Nanobody replacements against rice bifunctional nuclease 1

The binder covers a patch of beta strands and neighbouring loops on the BFN domain of bifunctional nuclease 1 from Oryza sativa subsp. japonica. This surface mixes charged, polar and hydrophobic side chains, and the binder is a 121-residue nanobody. Every structure and every effect on binding described here is computed, not measured.

Target sequence: CVQNNPRVLRLRDSAPHHAIVLKMEDGSDLLLPIIVMETPSIMLLAALRNIRIPRPTIYNVVKEMTERMGYAVRLVRITEMVHDAYYSRLYLAKIGNEEETISLDLKPSDAINIAFRCKVPIQVNRRIAYNNGLKV

Starting nanobody: QVQLVETGGGLVQPGGSLRLSCTASGFSIYEYRMHWVRQAPGKGLEWLSSIFGDDSDISYADSVKGRFTISRDNAKNTLYLQMNSLQPDDTAVYFCARDRSPIRLGVIKYWGQGTQVTVSS

Predicted complex (target, then binder):
């Protein structure tokens, strides 16, 4: 698995669609574009630019809710690609017991938004990064 | 209770094949990185192979690449190691192992008791 930094790229010819671009940090310099809907991309872009939003987003609510229930988000992993869709999992561990973990399926756009706000790694399975990544 | 039980070891002639099985209980093998590791007589542990998730993250040590194949059956919660072209220096106790957590990969905590594989004429 490879940790990365997300970026948002707008697709002029595919409105309202955008791409979240993950740059691999393993020295490969691969870029993995993930096509997403407009709303998650705008929400991520606002977070990336540190733009303050007056009311909590659903992603902030998820962070707070899981923490109040005794679990902390630990990472997001892009785990597979089926046809043209990427799949991801959100991993949480019980606060005070790192061996007690849960995970759940999420669309990459939502998982990445949560991971960024929780300040946890976004990982990509090496096979996916290698098979689908673009060399710069 | 995390349990790993290896079976399928035995005596085989050089050039032969053997399939090891590891039945897991107390957790789902799909959710954790699983490993095969061996220990030859008088030697340290040698990592052989790992598998994680839906088969998208499979790795092999150079010493077994092309001869050994890791696989699993999630419905039976069972991990396999198909060993082909066995040679006498493959003689060892073979262990099934699980990472401590799916979050911090590569930190092995849980082990089976092992199964003996002996390759000799």
């Amino acid at each position: 698995c490879v940790q990365n930094n997300p970026r948002v790229l707008r697709l002029r010819d595919s409105a309202p669609h955008h791409a979240i671009v993950l740059k691999m940090e393993d020295g490969s310099d691969l870029l993995l574009p993930i096509i997403v809907m407009e709303t998650p991309s705008i929400m991520l872009l606002a977070a990336l630019r540190n733009i303050r939003i007056p009311r909590p987003t659903i992603y902030n609510v998820v962070k707070e809710m899981t923490e109040r229930m005794g679990y902390a988000v630990r990472l997001v992993r892009i785990t597979e690609m089926v046809h043209d869709a990427y799949y991801s999992r959100l991993y949480l561990a019980k606060i005070g017991n790192e061996e007690e973990t849960i995970s759940l399926d999420l669309k990459p756009s939502d998982a990445i938004n949560i991971a960024f706000r929780c300040k946890v790694p976004i990982q990509v399975n090496r096979r996916i990064a290698y098979n689908n990544g673009l060399k710069v | 209770q995390v349990q790993l039980v290896e079976t399928g070891g035995g005596l085989v002639q050089p050039g032969g094949s053997l399939r090891l099985s590891c039945t897991a209980s107390g957790f789902s093998i799909y959710e954790y990185r699983m490993h095969w590791v061996r220990q030859a007589p008088g030697k340290g542990l040698e990592w052989l192979s790992s598998i994680f998730g839906d088969d998208s993250d499979i790795s092999y040590a150079d010493s077994v690449k092309g001869r050994f194949t890791i696989s699993r059956d999630n419905a039976k919660n069972t991990l396999y190691l198909q060993m082909n072209s066995l040679q006498p220096d493959d003689t060892a106790v073979y262990f099934c192992a699980r990472d401590r957590s799916p979050i911090r990969l590569g930190v092995i905590k849980y082990w089976g008791q092992g199964t003996q594989v002996t390759v000799s004429s």

Numbering runs sequentially along each chain and follows no antibody scheme. At the start, the binder's third binding loop, CDR3, sets P102 and I103 against a patch formed by target R74, L75, Y91 and T101, while binder R100, K109 and Y110 meet target E99. In CDR2, F52 rests on target R77, D54 lies near target E80, and S56 hydrogen-bonds to target T79 and N125. Each trial is made on, and compared with, the best design so far, called the reference.

1. Hypothetically, would R104Y make this nanobody worse or better at binding? Prediction: better. The CDR3 arginine has no lasting target contact, whereas tyrosine grazes target R74 and E98. Such light contact does little to explain the gain. R104Y enters the reference.

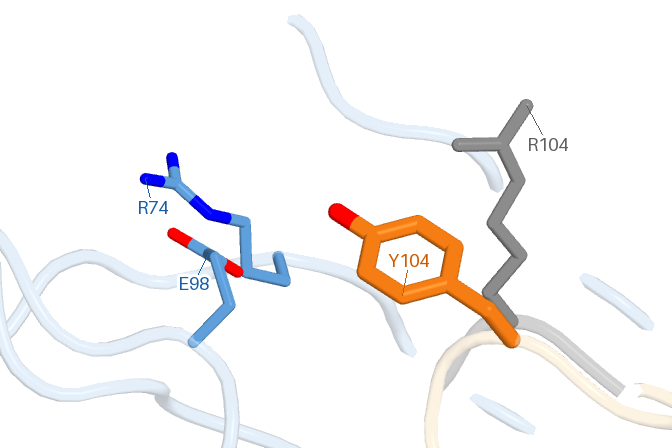
R104Y beside target R74 and E98, with the old side chain gray, the new one orange and target residues blue. The close-ups each come from a single predicted structure, whose polar contacts are dashed; the text counts only contacts that most of the models share.

2. Is the combination of F52I, D54S and I103L an upgrade? Prediction: no, a downgrade. In CDR2, I52 loses phenylalanine's light contact with target R77 and Y91, while S54 exchanges a like-charge encounter with target E80 for contacts with target R89 and Y91. In CDR3, L103 meets target E98 instead of Y91. The whole binder also shifts, so no single replacement can be blamed. The reference stands.

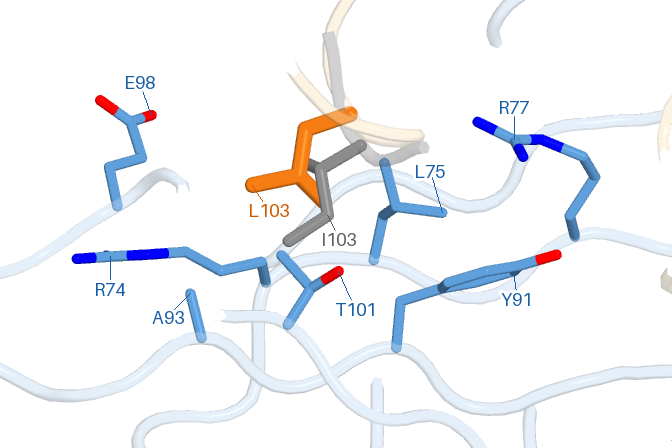
I103L among target R74, L75, Y91, E98 and T101.

3. With L105K, would the binder be expected to hold the target more firmly? Prediction: no, far less firmly. This CDR3 leucine only brushes target R77, yet the lysine variant cannot be placed reliably. A positive charge near that arginine may be unfavorable. Leucine stays.

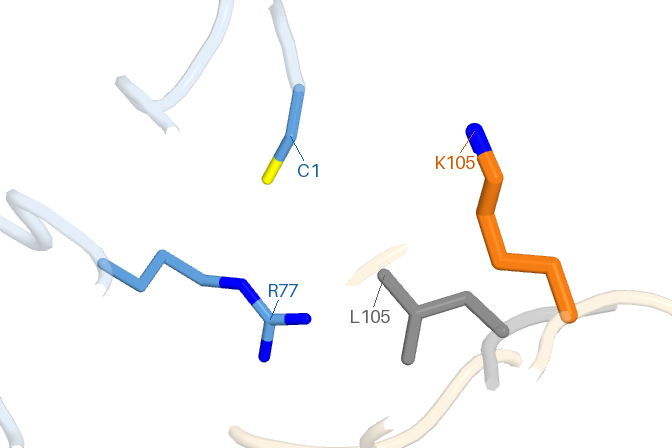
L105K near target C1 and R77.

4. Is V107G modelled as affinity-enhancing, affinity-reducing or neutral? Prediction: strongly affinity-reducing. The valine makes no persistent target contact, and the glycine variant has no dependable bound arrangement. Contacts do not explain this, though glycine's flexibility might unsettle CDR3. Valine is retained.

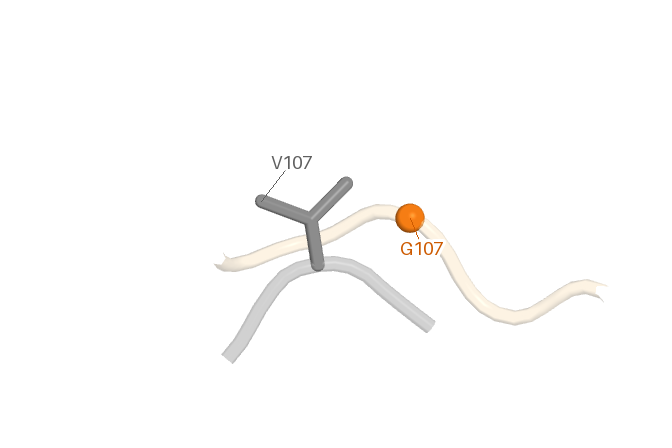
V107G, with no target residue close enough to draw.

5. Does the I103L variant retain less computed affinity than the reference? Prediction: yes, it retains less. Both isomers lie against target R74, L75 and T101, but leucine trades target Y91 for E98. Isoleucine's branching probably fits the aromatic ring better. New hydrogen bonds from binder Y30 and E31 to target R89 and S103 do not appear to compensate, and I103 stays.

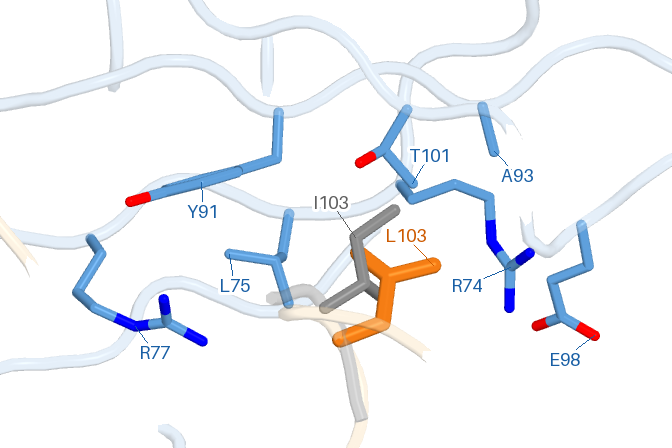
I103L with target R74, L75, Y91, E98 and T101 around it.

6. Would F52Q, I103E and L105R together make binding worse or better? Prediction: far worse. The original hydrophobic side chains collectively touch target R74, L75, R77, Y91 and T101. With polar or charged ones, the binder's placement becomes uncertain. Lost hydrophobic packing is a plausible cause, but the individual effects cannot be separated. None is kept.

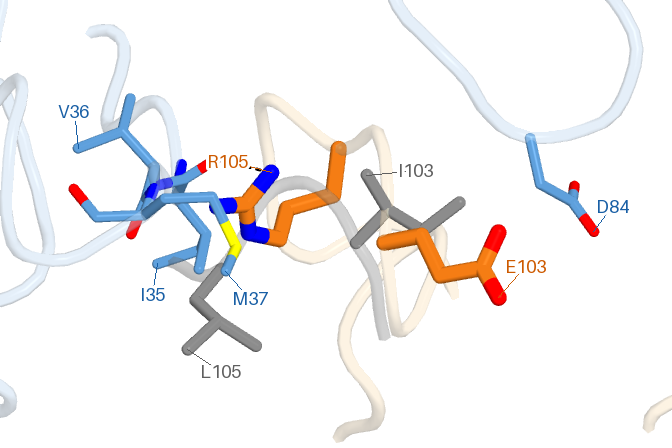
I103E and L105R near target I35, V36, M37 and D84, with the old binder overlaid on the new pose.

7. Is S56E an upgrade? Prediction: no, more of a sidegrade. The CDR2 serine makes a backbone hydrogen bond to target R127. Glutamate forms a salt bridge with that helix residue and a hydrogen bond with target N125. The cost of stripping water from the new charge may cancel these gains. Serine remains.

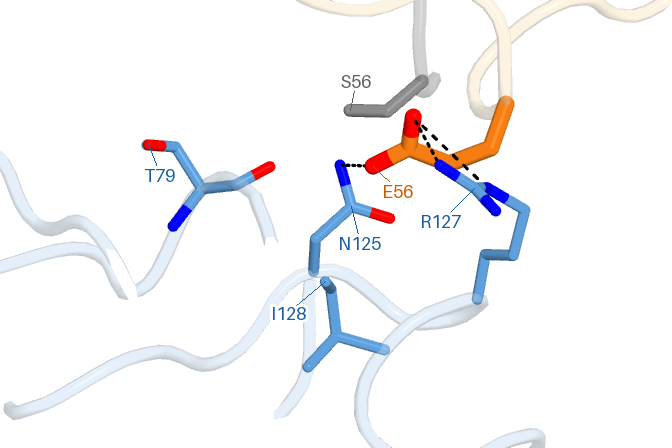
S56E beside target T79, N125, R127 and I128.

8. Given Y32H, would the modelled binder hold on more firmly? Prediction: no, far less firmly. The CDR1 tyrosine only skims target T101, but histidine leaves the complex without a trustworthy arrangement. That small contact hardly accounts for the loss, so tyrosine may also support the binder's loops. The reference keeps it.

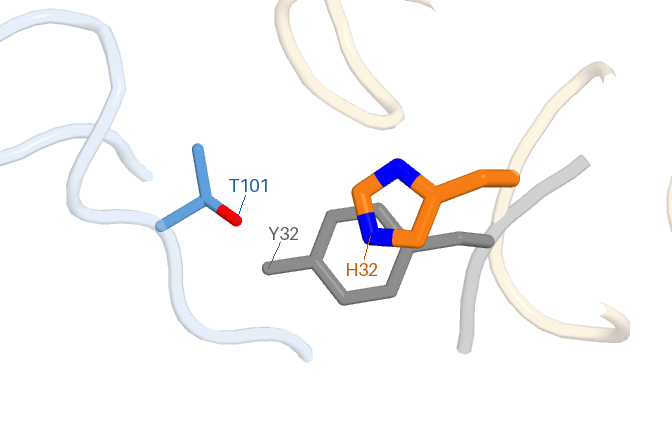
Y32H next to target T101.

9. How should G53L be classified: affinity-enhancing, affinity-reducing or neutral? Prediction: affinity-enhancing. Glycine offers no stable contact from this CDR2 position, while leucine settles against target R77 and T79, probably covering the nonpolar parts of these strand residues. Binder Y104 also gains a hydrogen bond to target E98. G53L joins the reference.

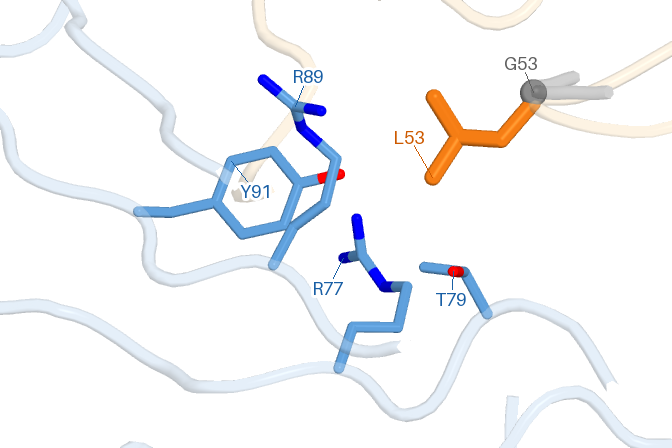
G53L among target R77, T79, R89 and Y91.

10. Does K109Y leave less predicted affinity than the reference has? Prediction: yes, less. The CDR3 lysine forms a salt bridge with target E99, which tyrosine scarcely reaches. Other contacts also disappear, including that of binder I103 with target T101. Positive charge seems useful beside this acidic loop, and lysine stays.

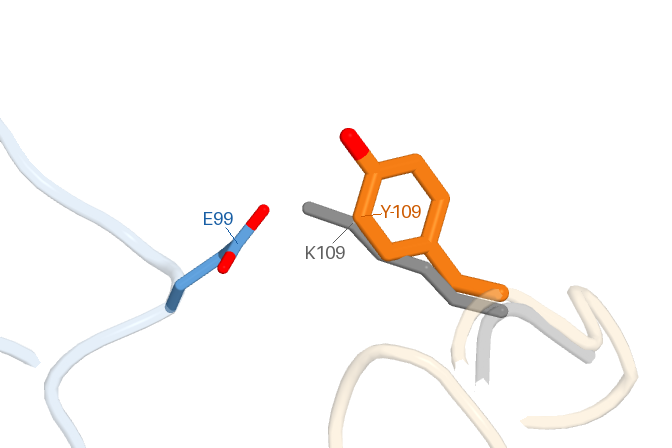
K109Y beside target E99.

11. Would I29V, D54S and R100K together worsen binding or better it? Prediction: slightly better. Neither residue at CDR1 position 29 steadily contacts the target, and binder K100 rests on target E99 as arginine does. Binder S54 lightly touches target T79 and E80, removing a negative charge near the latter. Less repulsion could help, although D54S is not tested alone. All three enter the reference.

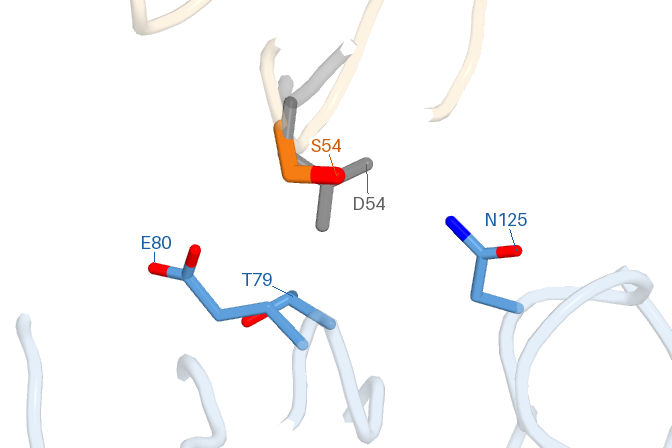
D54S near target T79, E80 and N125.

12. Is L53F an upgrade? Prediction: no, a downgrade. Both CDR2 side chains press against target R77 and T79, but phenylalanine reaches target Y91 in place of N125. The rigid ring may suit this space less well than leucine, which is retained.

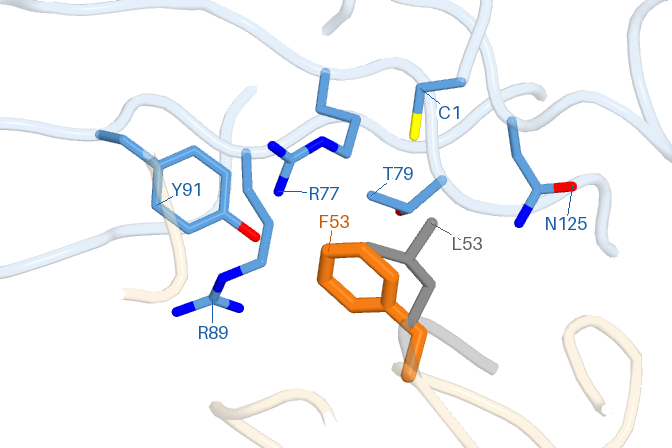
L53F among target R77, T79, Y91 and N125.

13. With Y104R, would the binder be expected to grip more firmly? Prediction: no, about as firmly as before. Restoring arginine removes tyrosine's hydrogen bond to target E98 and adds no lasting contact. Set beside trial 1, this suggests that tyrosine's advantage depends on the surrounding sequence. Y104 remains in the reference.

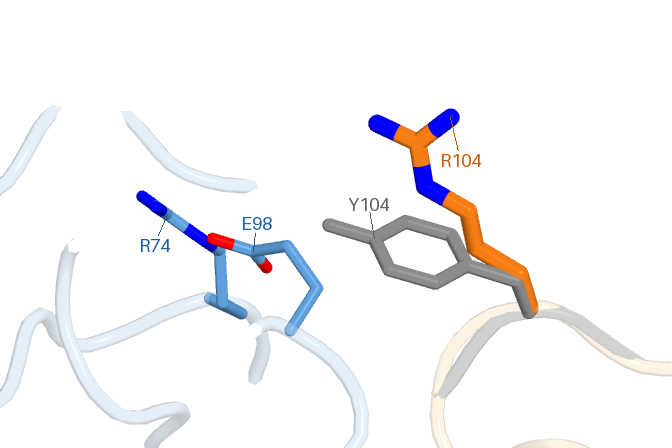
Y104R beside target R74 and E98.

14. Does F52A count as affinity-enhancing, affinity-reducing or neutral? Prediction: strongly affinity-reducing. Phenylalanine lies against target R77, a contact that alanine cannot maintain. Neighbouring binder L53 also loses its packing with target R77 and N125. Aromatic rings pair well with arginine, and this one may additionally position CDR2. F52 stays.

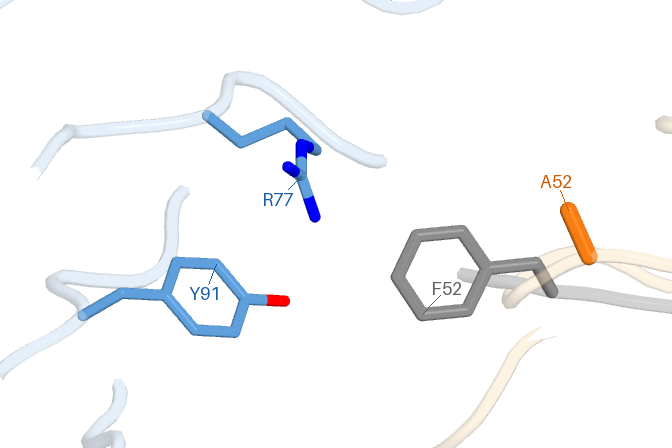
F52A near target R77 and Y91.

15. Does the D57Y variant retain less modelled affinity than the reference? Prediction: yes, slightly less. Tyrosine keeps the CDR2 aspartate's hydrogen bond to target N125, packs against target N125 and R127, and bonds to the target backbone at R127 and I128. However, binder L53 loses contact with target R77 and N125, which may outweigh the additions. Aspartate is kept.

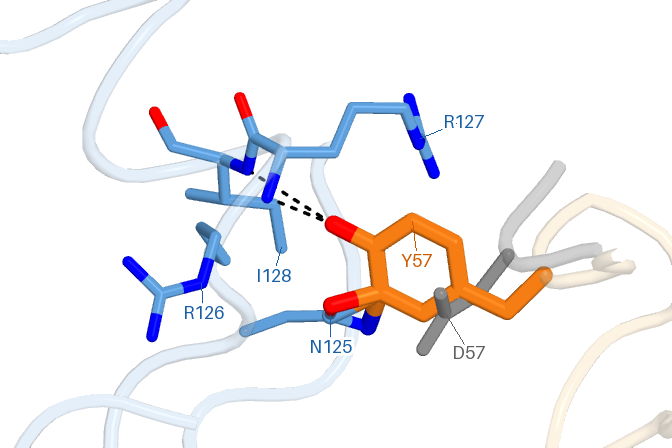
D57Y alongside target N125, R126, R127 and I128.

16. Hypothetically, would K100R make binding worse or better? Prediction: neither better nor worse. Either positive side chain rests against target E99 from CDR3. This suggests that R100K contributes little to the gain in trial 11. The reference keeps lysine.

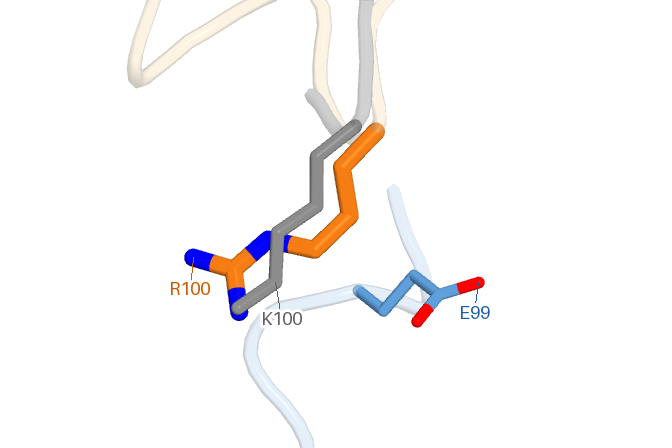
K100R next to target E99.

The best design overall comes from trial 11 and carries I29V, G53L, D54S, R100K and R104Y. It is predicted to bind far better than the starting nanobody, with moderate confidence in the modelled interface.

Final nanobody: QVQLVETGGGLVQPGGSLRLSCTASGFSVYEYRMHWVRQAPGKGLEWLSSIFLSDSDISYADSVKGRFTISRDNAKNTLYLQMNSLQPDDTAVYFCARDKSPIYLGVIKYWGQGTQVTVSS

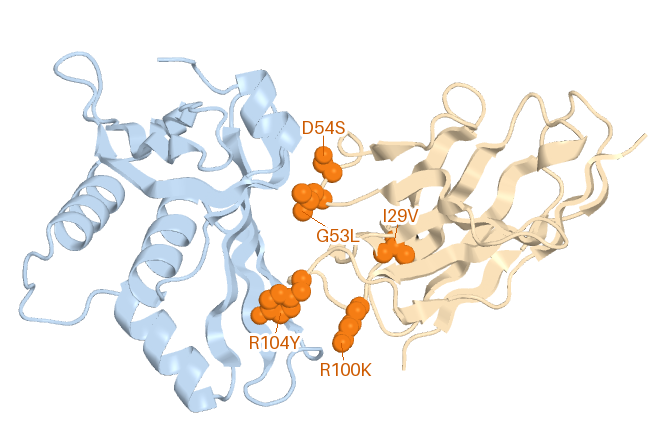
The whole final complex, with the target pale blue, the binder pale orange and side chains that differ from the start as orange spheres.

Against this target, the predictions favor well-fitted hydrophobic side chains over the strands. These are binder F52 on target R77, binder L53 on target R77 and T79, and binder I103, beside P102, on the patch around target L75 and Y91. Near target E99, they favor lysine at binder position 109 and accept lysine or arginine at 100. Support for binder S54 and Y104 is less certain.

The predictions also favor preserving binder Y32, L105 and V107, despite their sparse or absent contacts. They argue against shrinking F52, enlarging L53 to phenylalanine, changing the branching of I103 or putting a positive charge at binder position 105. Extra contacts around target N125 and R127 bring no predicted benefit in the replacements tried at binder positions 56 and 57, so preserving the packing over the strands appears to matter more.